Biochemist: The target is a YtkA-like domain-containing protein from Paenibacillus ginsengarvi: MYAVSIESPEQIKIKEVFSMTATLLNSSSNRVAIRHASKLFKFIIKDSKGKRVNVIAMADVGKVGPFGTNETLTEQYEYKLESPGQYEVSAIAVFQIGDGEHQENYELETNKLVIEVMR

The starting binder is a nanobody, numbered sequentially along its chain: QVQLVESGGGLVRTGGSLRLSCAASGSFSRFPGRKWYRQAPGLQREWIATILINGNVNYASSVEGRFTGSRENEETVYLYLNNLEPEDTAVYYCEVRDIVDNKSYWGQGTQVTVSS

Folding the sequences together gives this model.
């Protein structure tokens, strides 16, 4: 079992650089090998109309490493919003577990949070 | 079962300081973020700060510069309240979200009273 979450501020000012953190937990009883692209998470910021406002470029170079029971992997993402209003934020972890012919693919979306951007 | 305990509230004079603590039965790996809220009588609960798993803290503008959040260890975070004003009088709450079940859990709160 693998779990993901995102944390963010609830309020920021326009043009203020803010930081979000996404976390992947190995809640299984097994120590495994994990594989993913250069980034584990694709962060998503949408405006009040549901339009995605951020773009993430991802290199095709993959990473492989151990992933122990109750271990977490975290990524931080910084951004700046230019217009006031409410924005929805989330992230998607894209990774593979296991070795050889029994690799399992995962695509897990975090909870969604609302950030209010104040003047 | 998640157990949260806030502590450190009390009565202080204007200009005084307090340190609040929030201890959760579990590590930051299970509860990757900790949030502080407060609720004064007759008002809605107000978000104050988010303490992230990496130790970074986001603050509401109403308290920025006066309050400081920090991570003590895998179970406990602090909120330092400085230059307190009567308007800071409230019950202060800690909230965590369990990454596995995606549910929020709250403590019972700790009272802060600031006298003039």
């Amino acid at each position: 079992m693998y779990a993901v979450s995102i944390e963010s501020p609830e309020q920021i000012k326009i043009k203020e650089v803010f930081s979000m953190t996404a976390t992947l937990l190995n809640s299984s009883s097994n120590r495994v090998a994990i594989r993913h692209a250069s980034k584990l998470f694709k962060f998503i910021i949408k405006d009040s109309k549901g339009k995605r406002v951020n773009v993430i470029a991802m290199a095709d170079v993959g990473k492989v490493g151990p992933f122990g029971t109750n271990e977490t992997l975290t990524e931080q993402y910084e951004y700046k919003l230019e217009s006031p209003g409410q924005y929805e934020v989330s992230a998607i972890a894209v990774f593979q577990i296991g070795d050889g012919e029994h690799q399992e693919n995962y695509e897990l979306e975090t909870n969604k949070l609302v950030i209010e951007v104040m003047r | 079962q998640v157990q949260l305990v806030e502590s450190g509230g009390g009565l202080v004079r204007t200009g005084g300081s307090l340190r609040l603590s929030c201890a959760a039965s579990g590590s930051f790996s299970r509860f990757p973020g900790r949030k502080w809220y407060r609720q004064a009588p007759g008002l809605q609960r107000e978000w104050i700060a988010t303490i992230l798993i990496n130790g970074n803290v986001n603050y509401a503008s109403s308290v920025e510069g006066r309050f400081t959040g920090s991570r003590e260890n895998e179970e406990t975070v602090y909120l330092y309240l400085n230059n307190l004003e009567p308007e800071d009088t409230a019950v202060y709450y800690c909230e965590v979200r369990d990454i596995v079940d995606n549910k929020s859990y709250w403590g019972q709160g700790t009272q802060v009273t600031v006298s003039s």

Where does it sit?

Structural biologist: Along the target's strands around Ala3 to Glu7, Ser19 to Leu25 and Thr72 to Gln76, and over its Ser8 to Glu10 loop. These structures and all effects on binding are computed, so treat them as plausible guesses rather than measurements.

Biochemist: The first trial changes the binder's Pro32 to Tyr, in CDR1. Does that undermine binding?

Structural biologist: Yes, severely, in the prediction. Proline rests against target Thr23, and with tyrosine no reliable binding arrangement emerges. The ring may be too bulky, or the loop may need proline's rigidity.

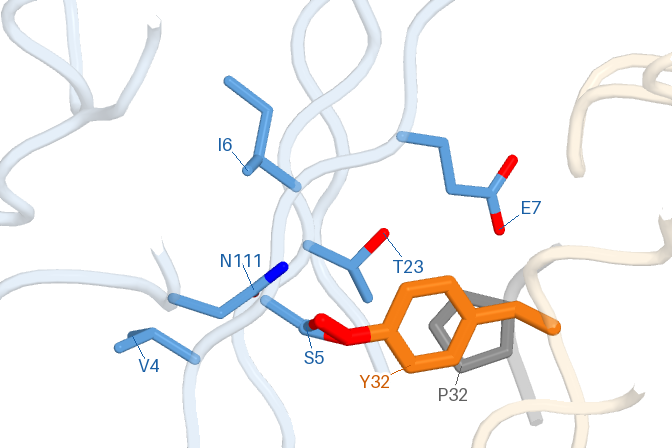
Pro32 to Tyr near target Glu7 and Thr23, with the old side chain gray, the new one orange and target residues blue. These views use one predicted model apiece and draw its polar contacts as dashes; a bond that most other predictions lack is treated as absent in the text.

Biochemist: What do Asn54 to Leu in CDR2 and Ile99 to Phe in CDR3 do together?

Structural biologist: They greatly loosen the predicted interaction. Asn54 hydrogen-bonds to target Gln76, which leucine's side chain cannot do, and Ile99 lies against target Ala3, Val4, Ser5, Thr23 and Leu25. The variant has no dependable placement, and this trial cannot divide the blame.

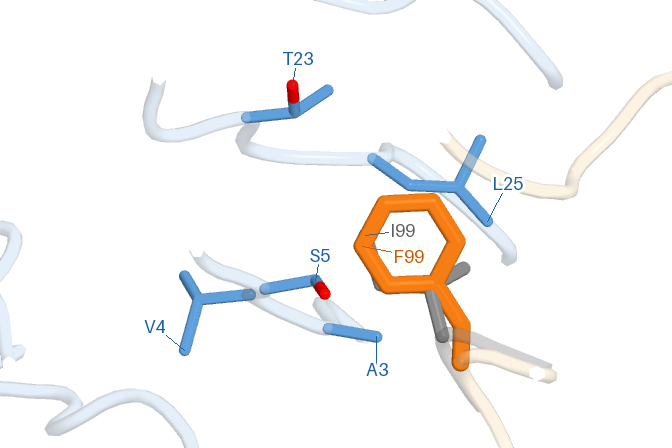
Ile99 to Phe beside target Ala3, Val4, Ser5, Thr23 and Leu25.

Biochemist: With Pro32 to Phe, would binding get stronger?

Structural biologist: No, it is predicted to weaken sharply. Proline's contact with target Thr23 again gives way to uncertain docking, so tyrosine's hydroxyl was probably not the problem.

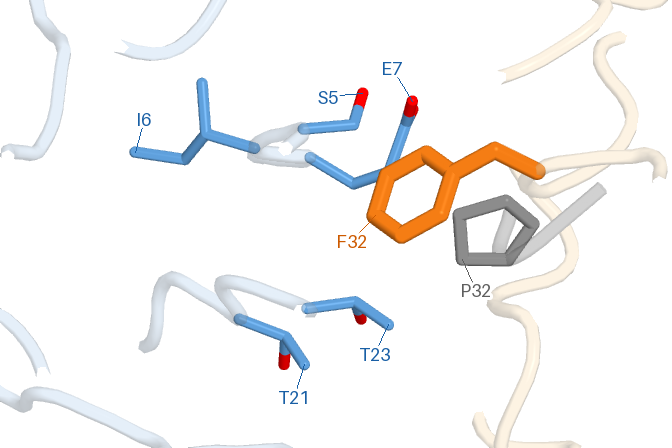
Pro32 to Phe near target Glu7, Thr21 and Thr23.

Biochemist: If Pro32 to Glu and Leu52 to Tyr, in CDR2, were the only differences, would binding stay the same?

Structural biologist: No, predicted binding falls steeply. The original residues touch target Thr23 and Glu7 respectively, while the variant finds no convincing fit. Losing proline may be enough, though tyrosine could contribute.

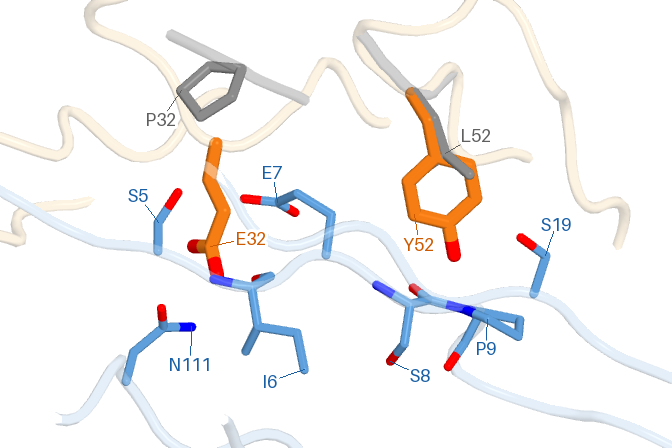
Pro32 to Glu and Leu52 to Tyr, overlaid on the earlier design's pose, near target Ile6, Glu7 and Ser19.

Biochemist: Is Asn56 to Ile, in CDR2, worth pursuing?

Structural biologist: Yes, it is predicted to bind better and becomes the current lead. Asparagine's hydrogen bond to target Gln76 is traded for packing against target Ser19. Covering that surface may be worth more than a polar bond that competes with water.

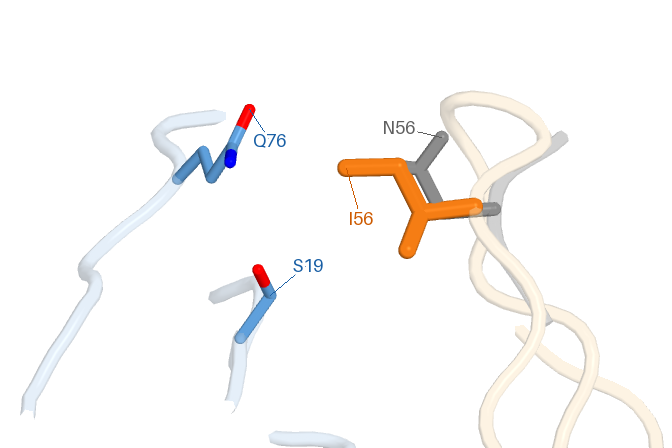
Asn56 to Ile beside target Ser19 and Gln76.

Biochemist: Does Ile56 to Leu undermine that?

Structural biologist: No, it keeps pace in the prediction. Leucine only grazes target Ser19 and Gln76, where isoleucine nestles against Ser19, so an exact fit seems unnecessary. Isoleucine stays.

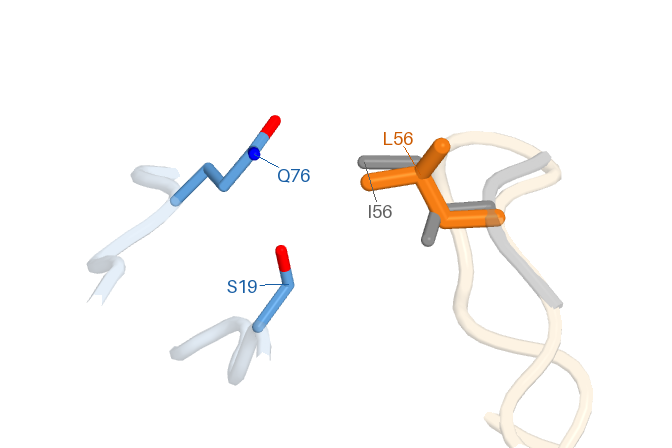
Ile56 to Leu beside target Ser19 and Gln76.

Biochemist: What does Ile99 to Thr do to the interaction?

Structural biologist: It loosens it drastically, as modelled. Isoleucine bridges the target's Ala3 to Ser5 stretch and its Thr23 and Leu25, whereas the threonine variant cannot be placed reliably. Threonine is similarly branched, but presumably too small and polar for this patch.

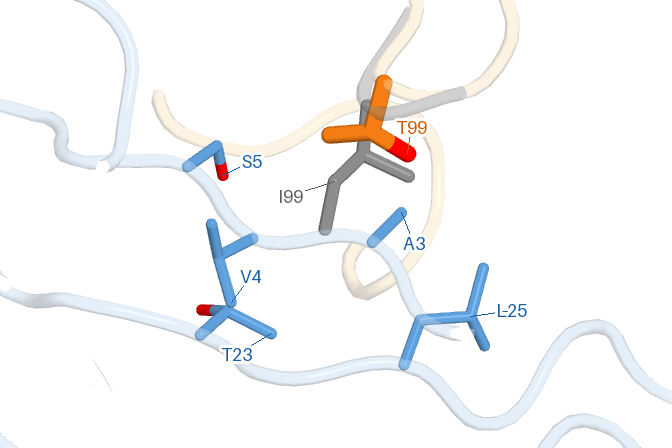
Ile99 to Thr, overlaid on the earlier design's pose, near target Val4, Thr23 and Leu25.

Biochemist: Would Ile56 to Tyr strengthen binding?

Structural biologist: No, predicted binding is about the same. Tyrosine leans on target Ser19 just as isoleucine does, suggesting room for a ring but no reward. We keep isoleucine.

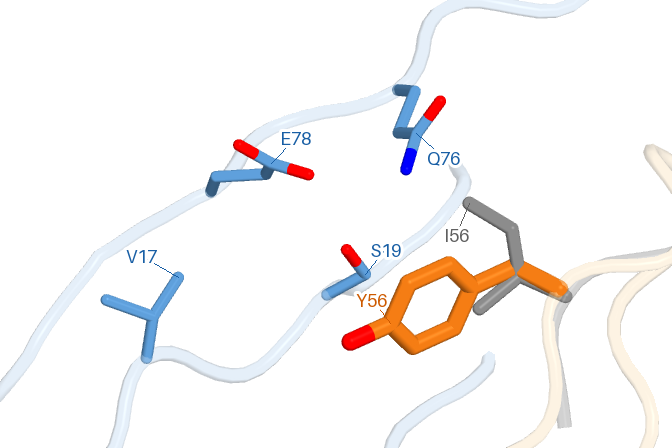
Ile56 to Tyr near target Val17, Ser19, Gln76 and Glu78.

Biochemist: With Ile99 to Leu alone, would binding hold?

Structural biologist: No, the computed decrease is large. Leucine keeps target Val4, Ser5, Thr23 and Leu25 but misses Ala3. That seems little for such a drop, and since leucine is equally large and greasy, I infer that shape matters.

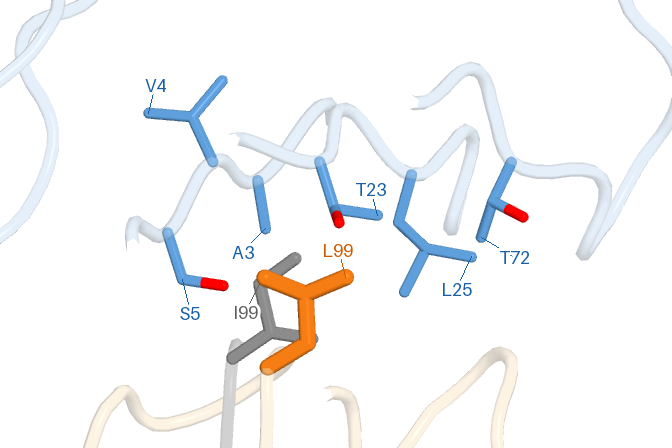
Ile99 to Leu near target Ala3, Val4, Ser5, Thr23 and Leu25.

Biochemist: Is Ile56 to Thr with Arg97 to Tyr, in CDR3, worth pursuing?

Structural biologist: No, it is predicted to bind far worse. Threonine loses target Ser19 and finds no lasting partner. Tyrosine keeps arginine's contact with target Asn111 and adds Ser5, but removes a positive charge near the target's Glu7. Either change could be responsible.

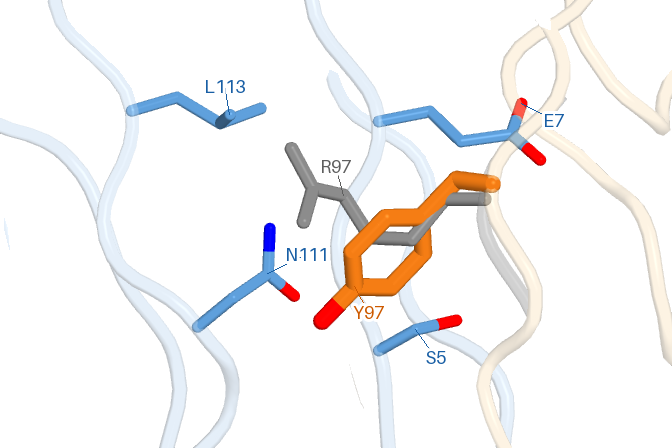
Arg97 to Tyr near target Ser5, Glu7, Asn111 and Leu113.

Biochemist: Does Ile99 to Phe by itself undermine the current lead?

Structural biologist: Yes, badly, in the prediction. The ring touches the same target residues as isoleucine, binder Pro32 gains target Glu7, and an unfavorable approach of binder Glu95 to target Glu10 disappears. These contacts don't explain the loss.

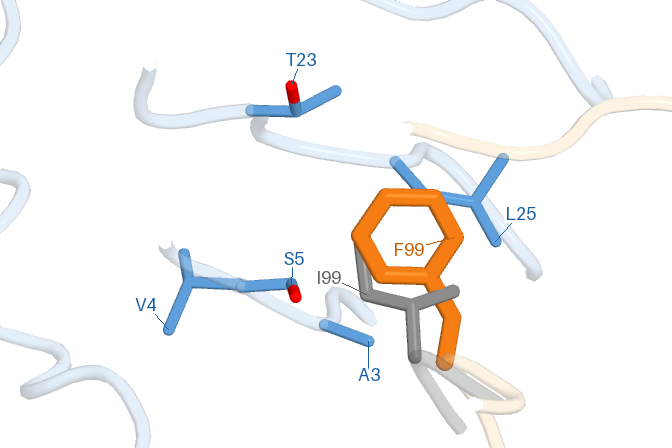
Ile99 to Phe against target Ala3, Val4, Ser5, Thr23 and Leu25.

Biochemist: What do Leu52 to His and Asn102 to Gln, in CDR3, do?

Structural biologist: They tighten the predicted interaction, and both enter the current lead. Leucine by now lies against target Glu7, Ser19, Met20 and Thr21; histidine gives up Ser19 but adds a hydrogen bond to Thr21. Asparagine only skims target Asn111, while the longer glutamine bonds to the target's Val4 backbone. Nearby, binder Asn54 switches its bond from target Gln76 to Thr21, and binder Ile56 gains Gln76. The new hydrogen bonds plausibly help, but neither change is tested alone.

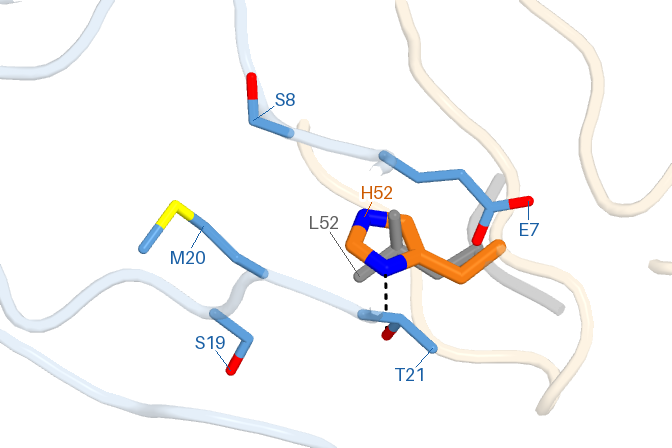
Leu52 to His near target Glu7, Ser19, Met20 and Thr21.

Biochemist: Would Gly33 to Val in CDR1, with Ile53 to Ser in CDR2, strengthen binding?

Structural biologist: No, it should weaken greatly. Glycine's backbone bond to target Glu7 becomes valine packing. Serine keeps isoleucine's backbone bond to Glu7 and adds another bond there, but abandons target Thr74. Binder Pro32 also loses target Thr23, and binder Tyr37 loses target Glu10, suggesting a wider shift that neither change can be singled out for.

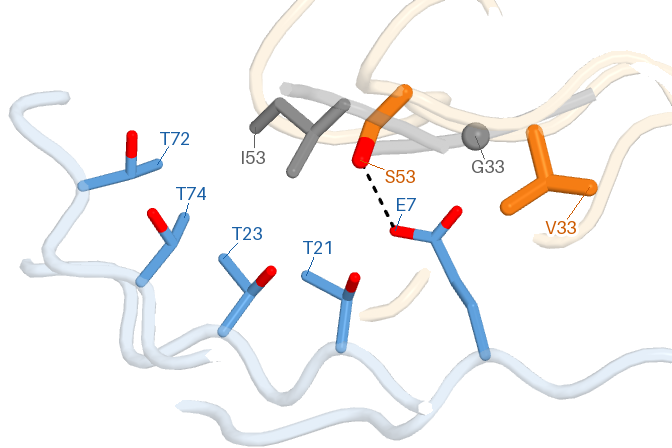
Ile53 to Ser and Gly33 to Val near target Glu7, Thr23 and Thr74.

Biochemist: With just Ile56 to Pro and Arg97 to Tyr, would binding remain the same?

Structural biologist: No, it is expected to decrease. Proline only brushes target Ser19, Thr21 and Gln76, losing isoleucine's packing, while tyrosine again adds target Ser5 to Asn111. Binder Ile53 loses target Thr74, and binder Gln102 its bond to target Val4. Tyr97 features in both weaker pairs, but is never isolated.

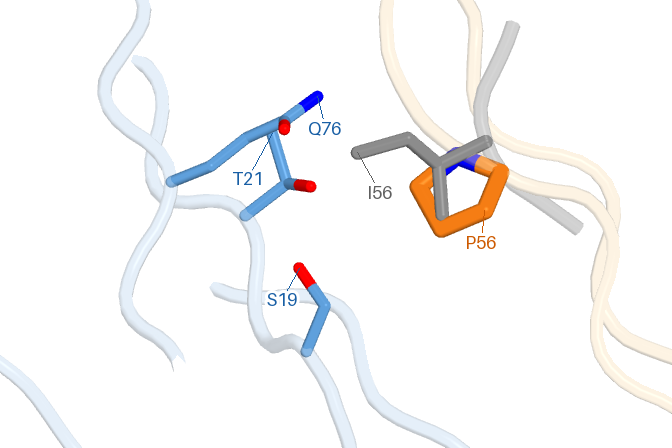
Ile56 to Pro near target Ser19, Thr21 and Gln76.

Biochemist: Is Arg30 to Lys, in CDR1, worth pursuing?

Structural biologist: Yes, predicted binding improves, making this the current lead. Arginine hardly reaches target Leu25, lysine has no consistent target partner, and binder Asn54 loses its bond to target Thr21. Nothing in those contacts accounts for the gain.

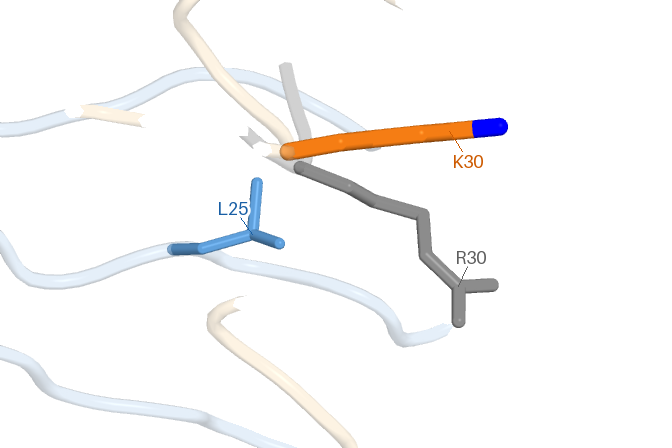
Arg30 to Lys near target Leu25.

Biochemist: Do Thr50 to Leu and Asn58 to Gln, both in CDR2, undermine it?

Structural biologist: No, they keep pace in the prediction, and aren't adopted. Leucine trades threonine's bond to the target's Ser8 backbone for broader packing over Glu7 to Pro9. Glutamine retains asparagine's contact with target Pro9 and bond to the Ser19 backbone. Binder Lys35 and Ser61 gain bonds to target Ser8 and Gln11 respectively, so gains and losses may cancel.

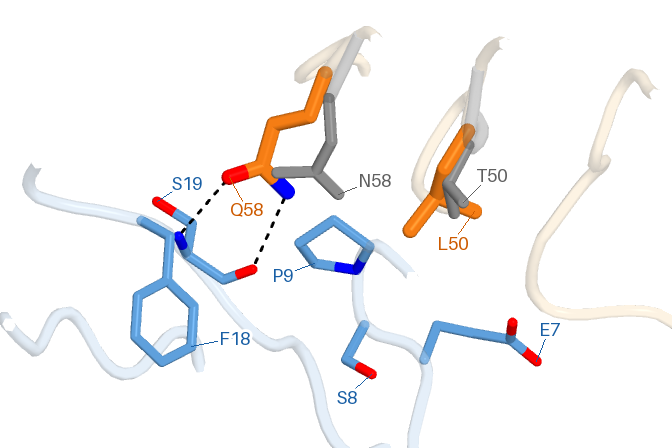
Thr50 to Leu and Asn58 to Gln near target Glu7, Ser8, Pro9 and Ser19.

Biochemist: What does Arg97 to His do?

Structural biologist: Nothing notable; the predicted interaction holds, and arginine stays. In the current lead, arginine forms a salt bridge with target Glu7 and hydrogen bonds to target Asn111 and the Ile6 backbone. Histidine merely rests on Asn111, so that network appears dispensable.

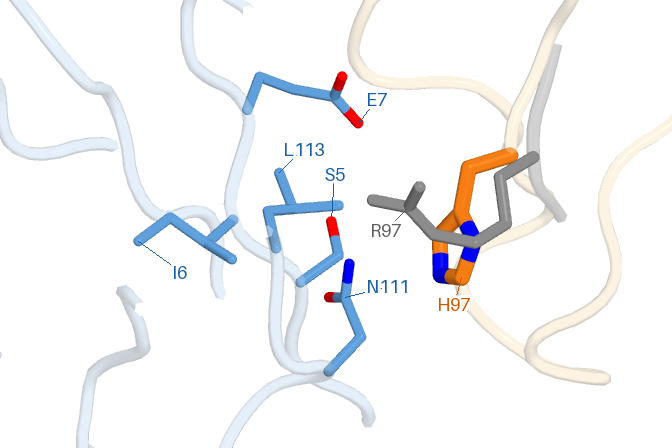
Arg97 to His near target Ile6, Glu7 and Asn111.

Biochemist: Would Ser29 to Ala, in CDR1, make binding stronger?

Structural biologist: No, it is expected to stay much the same, so serine remains. Both residues just skim target Leu25, Asn70 and Thr72, suggesting the hydroxyl contributes little. Binder Glu95 comes near the like-charged target Glu10 without evident cost.

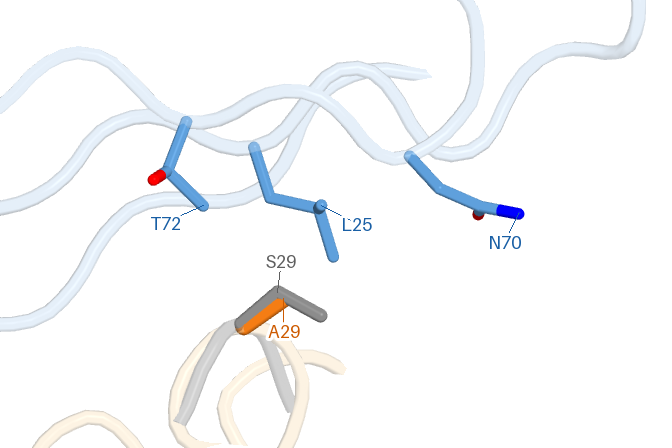
Ser29 to Ala near target Leu25, Asn70 and Thr72.

Biochemist: If Thr50 to Ser were the only difference, would binding remain the same?

Structural biologist: Yes, roughly, as computed, and threonine is kept. Serine preserves the bond to the target's Ser8 backbone but loses the packing there, while binder Asn54 regains target Thr21. The methyl group seems optional.

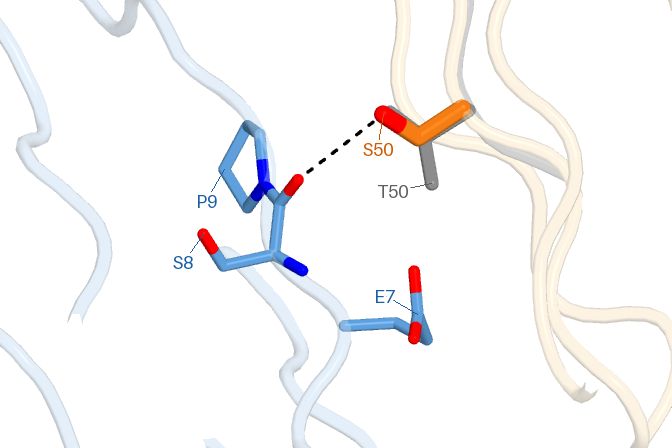
Thr50 to Ser near target Glu7, Ser8 and Pro9.

Biochemist: Which design is best overall?

Structural biologist: The one carrying Arg30 to Lys, Leu52 to His, Asn56 to Ile and Asn102 to Gln. Its modelled interface is confident, and it is predicted to bind far better than the start: QVQLVESGGGLVRTGGSLRLSCAASGSFSKFPGRKWYRQAPGLQREWIATIHINGIVNYASSVEGRFTGSRENEETVYLYLNNLEPEDTAVYYCEVRDIVDQKSYWGQGTQVTVSS

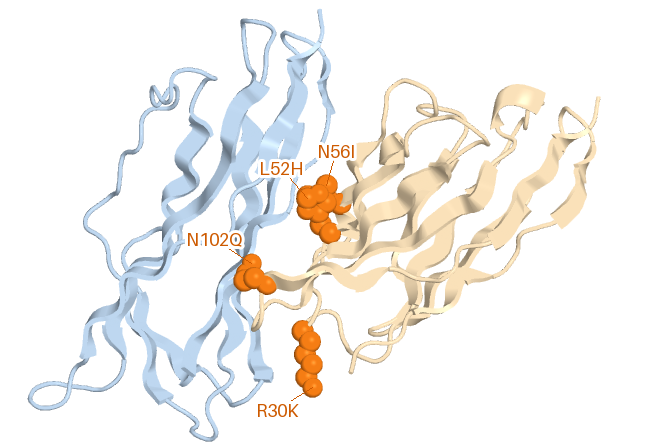
The final complex, target pale blue and binder pale orange, with side chains that differ from the start as orange spheres.

Biochemist: So what does this target want from a binder?

Structural biologist: The predictions favor Ile99 on the target's patch around Val4, Thr23 and Leu25, and Pro32 against target Thr23. They favor a sizeable hydrophobic residue at binder position 56, over target Ser19, and His52 with Gln102, bonding to target Thr21 and the Val4 backbone. Lys30 is preferred for unclear reasons.

Binder Lys35, Tyr37 and Trp47 hold the target's Pro9 to Gln11 stretch with charge, hydrogen bonding and packing, though no trial changes them. Binder positions 29, 50 and 58 tolerate the changes tried, and 97 accepts histidine.

The predictions argue against rings at 32 and against threonine, leucine or phenylalanine at 99. They also disfavor Val33 with Ser53, and Tyr97 with threonine or proline at 56, though only as pairs.